The target is a flavin reductase-like domain-containing protein from Alphaproteobacteria.

Target sequence: MSADFSALVDPDLSNAFRQAMRSVASAVYLITARGPEGDVGMTATAACSLSFAPMSVLISVNTSASMPRTLEATGRFVLNVLSQEDEAVASAFGSAAGRDSRFVDGDWYDLDGMPARRSSSSSISCEGGGMMEFGTHRIYAGAVRHVDNRAGLTELLYCNGAFRTLGN

Starting nanobody, numbered sequentially along the chain: QVQLQESGGGLVQAGGSLRLSCAASGSILSLYDVDWDRQAPGKQRELVATITSGGRIKYADSVKGRFTISRDNAKNTVYLQMNSLKPEDTAVYYCNAHEFPRFGGGPEYWGQGTQVTVSS

Folding the sequences together gives this model.
Amino acid sequence: MSADFSALVDPDLSNAFRQAMRSVASAVYLITARGPEGDVGMTATAACSLSFAPMSVLISVNTSASMPRTLEATGRFVLNVLSQEDEAVASAFGSAAGRDSRFVDGDWYDLDGMPARRSSSSSISCEGGGMMEFGTHRIYAGAVRHVDNRAGLTELLYCNGAFRTLGN
Amino acid sequence: QVQLQESGGGLVQAGGSLRLSCAASGSILSLYDVDWDRQAPGKQRELVATITSGGRIKYADSVKGRFTISRDNAKNTVYLQMNSLKPEDTAVYYCNAHEFPRFGGGPEYWGQGTQVTVSS
């Protein structure tokens, strides 16, 4: 696909799309990796299961973020399914406001040579299974290599500008 | 496609007040988290205040009780009211608009900055 999608932006359509996506209740993830220049992470809702054959996930990453450089260098990442305990870390990796507070508390551990969030409900170690570019983004398939699950946690959601959890 | 324009900076004596404005075009600013950051010469840029699209507000400890962030949706503008200004508040102040990362670490939009100088 070689069309210039940026030339088609209508402000009213753009605002309507943002409003629609704002209302979607989404699980909050933290994507983490270890590259040549250190650990990186980004908060994301653009992630989901892909398939069971192979066991895989899908993530979508803006090429302006630092994550694609590490993924191209190593081909590996951890998908952390954040919990109700992780609102602060979700904020720290999701905005400029939190950049200096990343990776500084004690709730990190090493999963397959990468940082993983101990308070997340799951941490899923992935190896790259393919990449596609579309517009400003790269979409990565990640084949699952290891999964840590943790009981007793409620998954973190984001909807309408606010963090939420399911009631039960 | 958000374009941000800061205004309201200037020279003020210590103890004085200024009100900064961050006006937006090209999109509805209330759909974004909006930060005010500042950068003094030779210093790292630091967060001053945040108002999330959900209405949650946070301040840096150095400005709590002196600064107030607010949003006027009718004017598509975010304000920073700065009271009891100190010489250490001297910096270029930037507004920043960003979405929660629904779009894979989506872009941050920055204004050009407005200078605040607090004389003793």

All structures and binding outcomes described here come from computation, not measurement.

## Variant 1: p.Leu31Phe

The starting nanobody is the first baseline, and its CDR1 residue Leu31 rests against target Arg18 and Gln19. With p.Leu31Phe in place, the binder is predicted to outbind the baseline by a wide margin, and the mutation is kept. Phenylalanine retains both contacts and adds target Asn15 and Arg22, probably gaining by covering more of this helix.

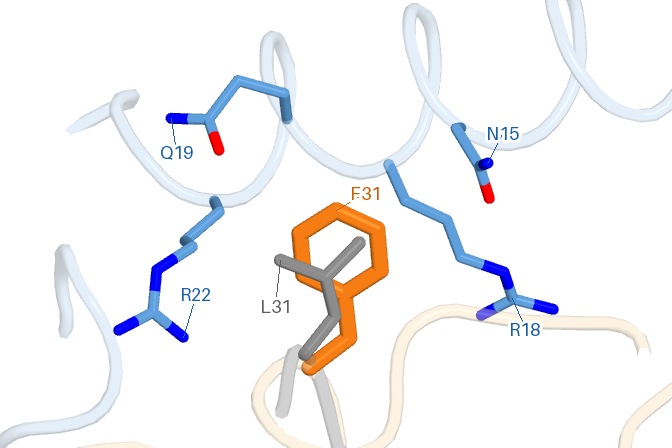
p.Leu31Phe, with the old side chain gray, the new one orange, and target Asn15, Arg18, Gln19 and Arg22 blue. Dashes in these pictures mark polar contacts in a single prediction; the description keeps to bonds found in a majority of the models.

## Variant 2: p.Phe103Leu

In CDR3, Phe103 contacts target Phe17 and Met21, and its backbone hydrogen-bonds to target His137. The mutation leaves the nanobody a weaker predicted binder. Leucine preserves the bond and the Phe17 contact but misses Met21, suggesting that it underfills this hydrophobic patch.

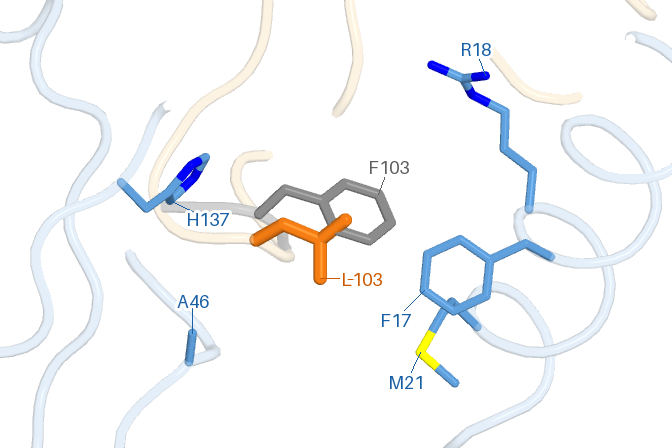
p.Phe103Leu beside target Phe17, Met21 and His137.

## Variant 3: p.Tyr32Ala

Tyr32 in CDR1 hydrogen-bonds to target Arg18. For p.Tyr32Ala, computed binding deteriorates relative to the baseline. Alanine makes no lasting contact with the target, and new contacts elsewhere apparently fail to make up for the missing tyrosine.

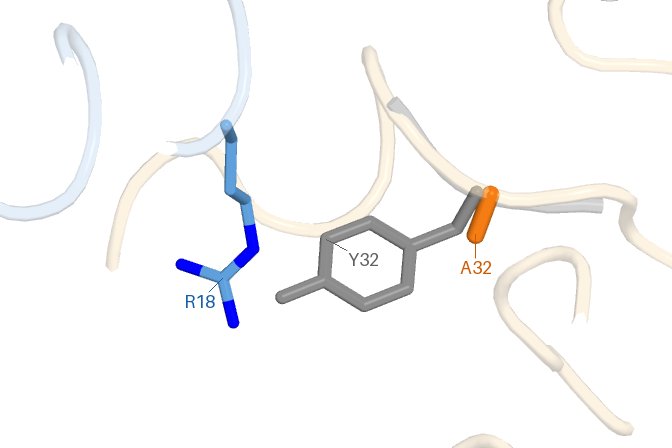
p.Tyr32Ala beside target Arg18.

## Variant 4: p.Gly54Tyr

Gly54 in CDR2 shares a main-chain hydrogen bond with target Gly161. Tyrosine here gives a design expected to bind more poorly than the baseline. It lies against target Gly161 and Ala162, but the bond disappears, perhaps because a side chain hinders the close approach of the two backbones.

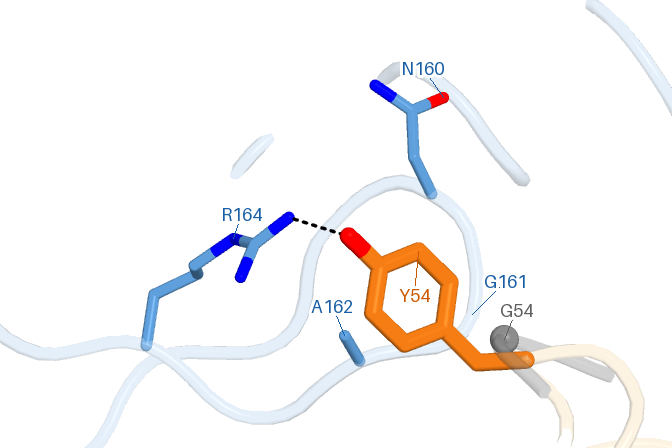
p.Gly54Tyr near target Asn160, Gly161 and Ala162.

## Variant 5: p.Arg102Lys

Arg102 in CDR3 hydrogen-bonds to target Ser26 and the backbones of target Met21, Val24 and Tyr158, while also leaning on Met21. The effect of p.Arg102Lys is to lower predicted affinity. Lysine loses the Tyr158 bond and the Met21 packing. Although the charge is conserved, a single amino group probably cannot span as many partners as the broad guanidinium group.

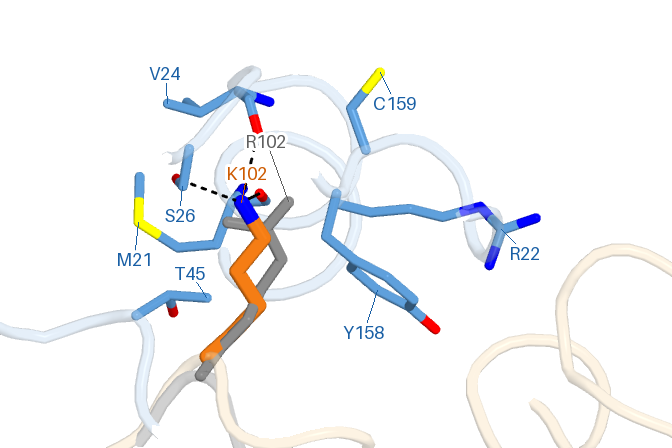
p.Arg102Lys among target Met21, Val24, Ser26 and Tyr158.

## Variant 6: p.Gly54Glu

Glutamate now replaces binder Gly54, the main-chain partner of target Gly161. Once it is in the sequence, modelled affinity is lower. Like tyrosine, it touches target Gly161 and Ala162 without forming the bond, and binder Ser53 also loses its backbone bond to target Arg22. Similar results with two dissimilar side chains point to a need for glycine itself.

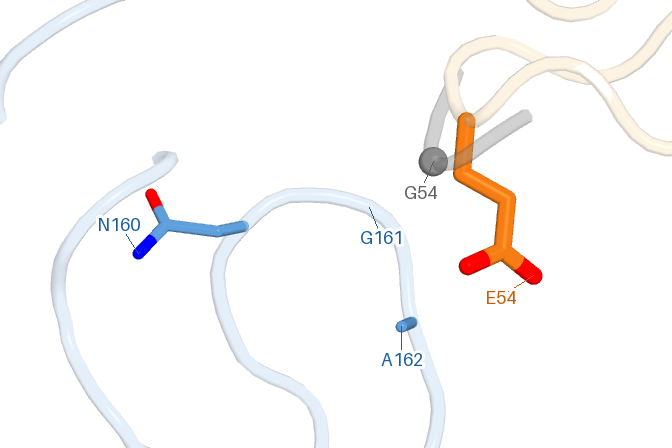
p.Gly54Glu near target Asn160, Gly161 and Ala162.

## Variant 7: p.Pro101Ile and p.Arg102Leu

Two CDR3 residues change together: Pro101, which contacts target Thr43 and Gly94, and Arg102, with its bonds to target Met21, Val24, Ser26 and Tyr158. With both mutations in place, the binder is predicted to outbind the baseline, and both are carried forward.

Ile101 keeps the proline's contacts and reaches target Tyr158 and Phe163. It also forms a main-chain bond with target Thr45. Leu102 gives up the arginine's hydrogen bonds and settles against target Arg22, Thr45 and Tyr158, while binder Glu99 loses its salt bridge to target Arg18. Added hydrophobic packing plausibly outweighs the polar losses, but neither mutation can be credited alone.

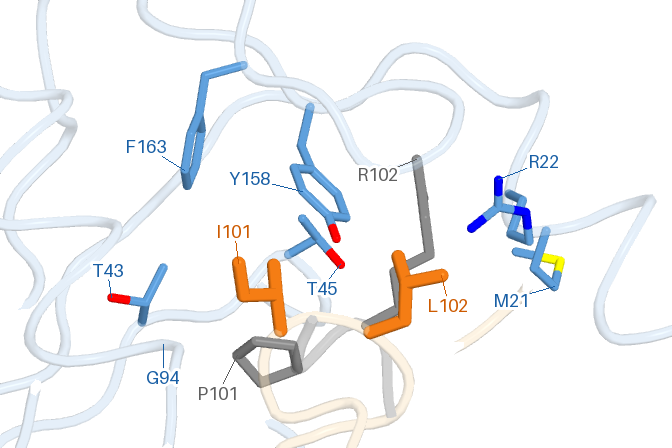
p.Pro101Ile and p.Arg102Leu among target Arg22, Thr43, Thr45, Tyr158 and Phe163.

## Variant 8: p.Ile101Phe

Binder Ile101 sits among target Thr43, Gly94, Tyr158 and Phe163. Enlarging it to phenylalanine leaves a weaker binder in the prediction. The ring keeps these partners and adds target Ala90, but binder His98 loses a hydrogen bond to target Ala96, and binder Phe100 no longer touches that residue. The extra bulk may displace the adjoining loop.

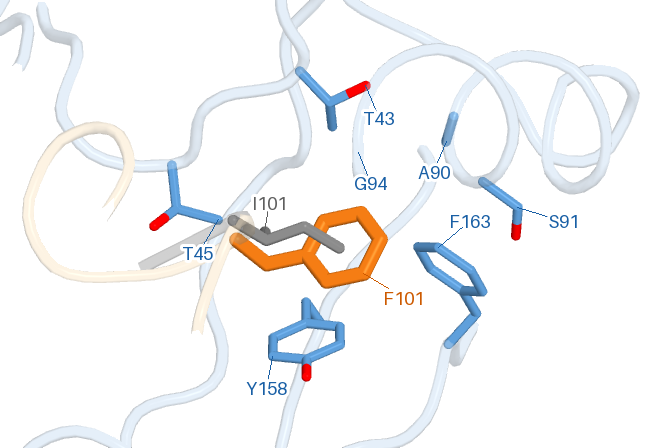
p.Ile101Phe among target Thr43, Ala90, Gly94, Tyr158 and Phe163.

## Variant 9: p.Leu102Glu

Binder Leu102 lies against target Arg22, Thr45 and Tyr158. For p.Leu102Glu, predicted binding deteriorates sharply. Glutamate only grazes Thr45 and Tyr158 and forms no salt bridge with Arg22. The likely cost is lost packing, together with a carboxylate placed near backbone carbonyls that earlier accepted bonds from arginine.

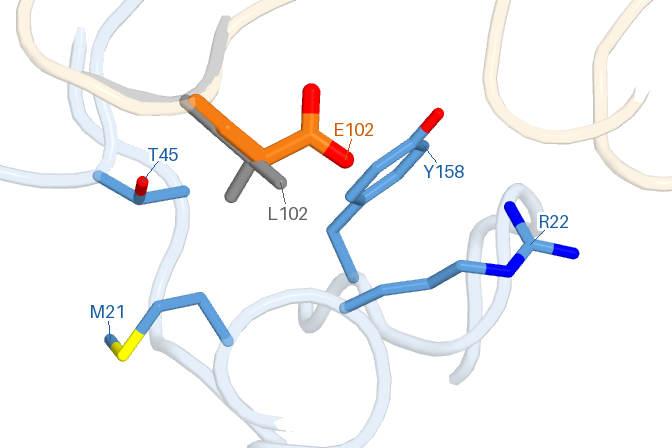
p.Leu102Glu beside target Arg22, Thr45 and Tyr158.

## Variant 10: p.Gly105Ser

The backbone of Gly105 in CDR3 hydrogen-bonds to target Asn62. With serine here, the design is expected to be a poorer binder than the baseline. That bond survives, but those from binder Ile28, His98 and Ile101 to target Asn15, Ala96 and Thr45, respectively, do not. Glycine may permit a loop conformation that serine disfavors.

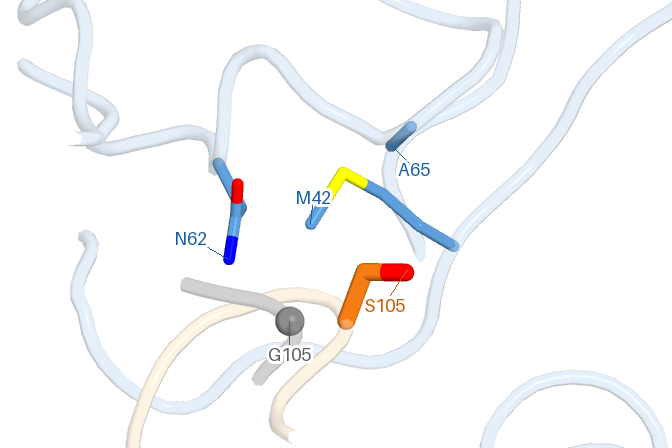
p.Gly105Ser near target Met42, Asn62 and Ala65.

## Variant 11: p.Phe31Met

Binder Phe31 covers target Asn15, Arg18, Gln19 and Arg22, with a backbone bond to the last. Methionine keeps predicted affinity about the same, and the baseline retains phenylalanine. The new residue reproduces all these contacts, suggesting that reach along the helix matters more than aromaticity.

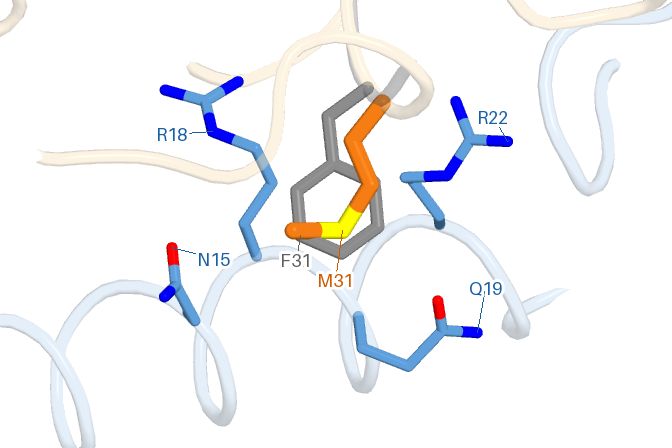
p.Phe31Met against target Asn15, Arg18, Gln19 and Arg22.

## Variant 12: p.Gly105Val

Valine replaces binder Gly105, whose backbone bonds to target Asn62. Once this mutation is present, computed affinity is much lower. Valine holds the bond and touches target Met42, but binder Phe31 and His98 lose bonds to target Arg22 and Ala96, and framework Leu47 parts from target Ala97. A β-branched residue probably constrains the loop more severely than serine does.

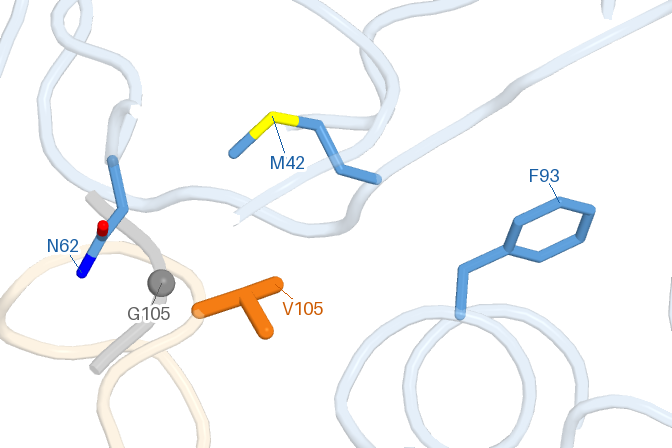
p.Gly105Val near target Met42, Asn62 and Phe93.

## Variant 13: p.Pro107Glu

Pro107 in CDR3 makes only glancing contact with target Asn62. With p.Pro107Glu in place, the binder is predicted to outperform the baseline, and the mutation is kept. Glutamate forms a salt bridge with target Arg18, and binder Gly106 gains a backbone bond to target Ser64. Restoring an acidic partner to Arg18 seems to outweigh the loss of hydrogen bonds to target Asn15 and Thr45.

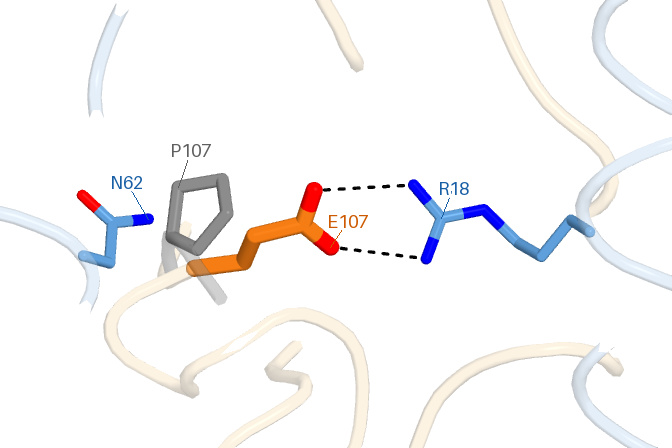
p.Pro107Glu with target Arg18 and Asn62.

## Variant 14: p.Arg56Ser and p.Ile101Pro

Arg56 in CDR2 forms a salt bridge with target Glu87, while binder Ile101 contacts target Thr43, Gly94, Tyr158 and Phe163. Together, p.Arg56Ser and p.Ile101Pro leave a far weaker predicted binder. Serine finds no stable partner, and proline falls short of both aromatic residues. Either loss could matter, and their shares cannot be separated.

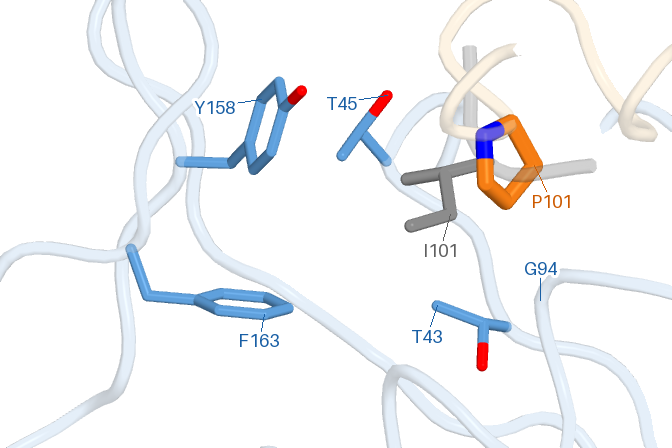
p.Ile101Pro among target Thr43, Gly94, Tyr158 and Phe163.

## Variant 15: p.Gly106Asp

Gly106 in CDR3 bonds through its backbone to target Ser64. For p.Gly106Asp, modelled binding is essentially unchanged, and the baseline keeps glycine. Aspartate hydrogen-bonds to Ser64 and touches target Ala65. These contacts may be offset by losses elsewhere, including the bond from binder Gly105 to target Asn62.

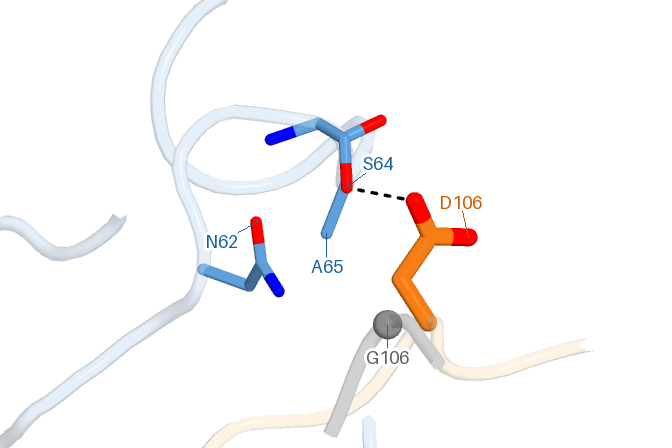
p.Gly106Asp beside target Asn62, Ser64 and Ala65.

## The resulting design and the target's preferences

The best design carries p.Leu31Phe, p.Pro101Ile, p.Arg102Leu and p.Pro107Glu. It is predicted to bind far better than the starting nanobody, through a confidently modelled interface.

Final sequence: QVQLQESGGGLVQAGGSLRLSCAASGSILSFYDVDWDRQAPGKQRELVATITSGGRIKYADSVKGRFTISRDNAKNTVYLQMNSLKPEDTAVYYCNAHEFILFGGGEEYWGQGTQVTVSS

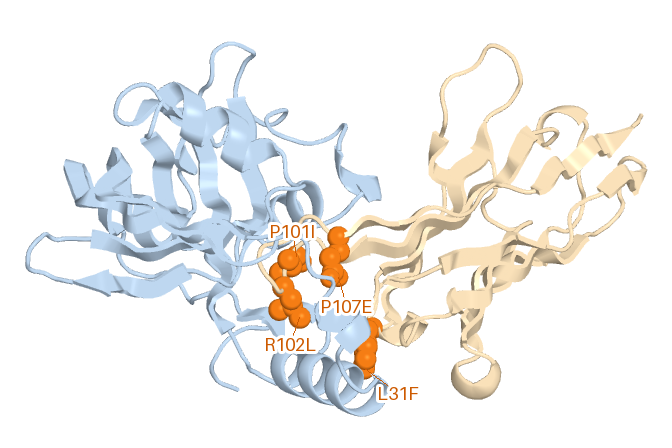
The final complex, with the target pale blue, the binder pale orange and the side chains that differ from the start as orange spheres.

The predictions favor a hydrophobic center in CDR3. Binder Ile101 and Leu102, beneficial as a pair, cover the target surface around Thr43, Thr45, Tyr158 and Phe163, while binder Phe103 spans target Phe17 and Met21. In CDR1, position 31 is best served by a nonpolar side chain with enough reach to contact target Asn15 and Arg22, either phenylalanine or methionine.

Around this center, the favored binder offers polar partners: Tyr32 and Glu107 for target Arg18, and probably Arg56 for target Glu87, although Arg56 is never mutated alone. Glycine is preferred at binder positions 54 and 105, whereas 106 tolerates aspartate.

The predictions argue most strongly against glutamate at binder position 102, valine at 105, and the joint loss of Arg56 and Ile101. They also discourage shrinking Tyr32 or Phe103, substituting lysine for arginine at 102, and enlarging Ile101 to phenylalanine.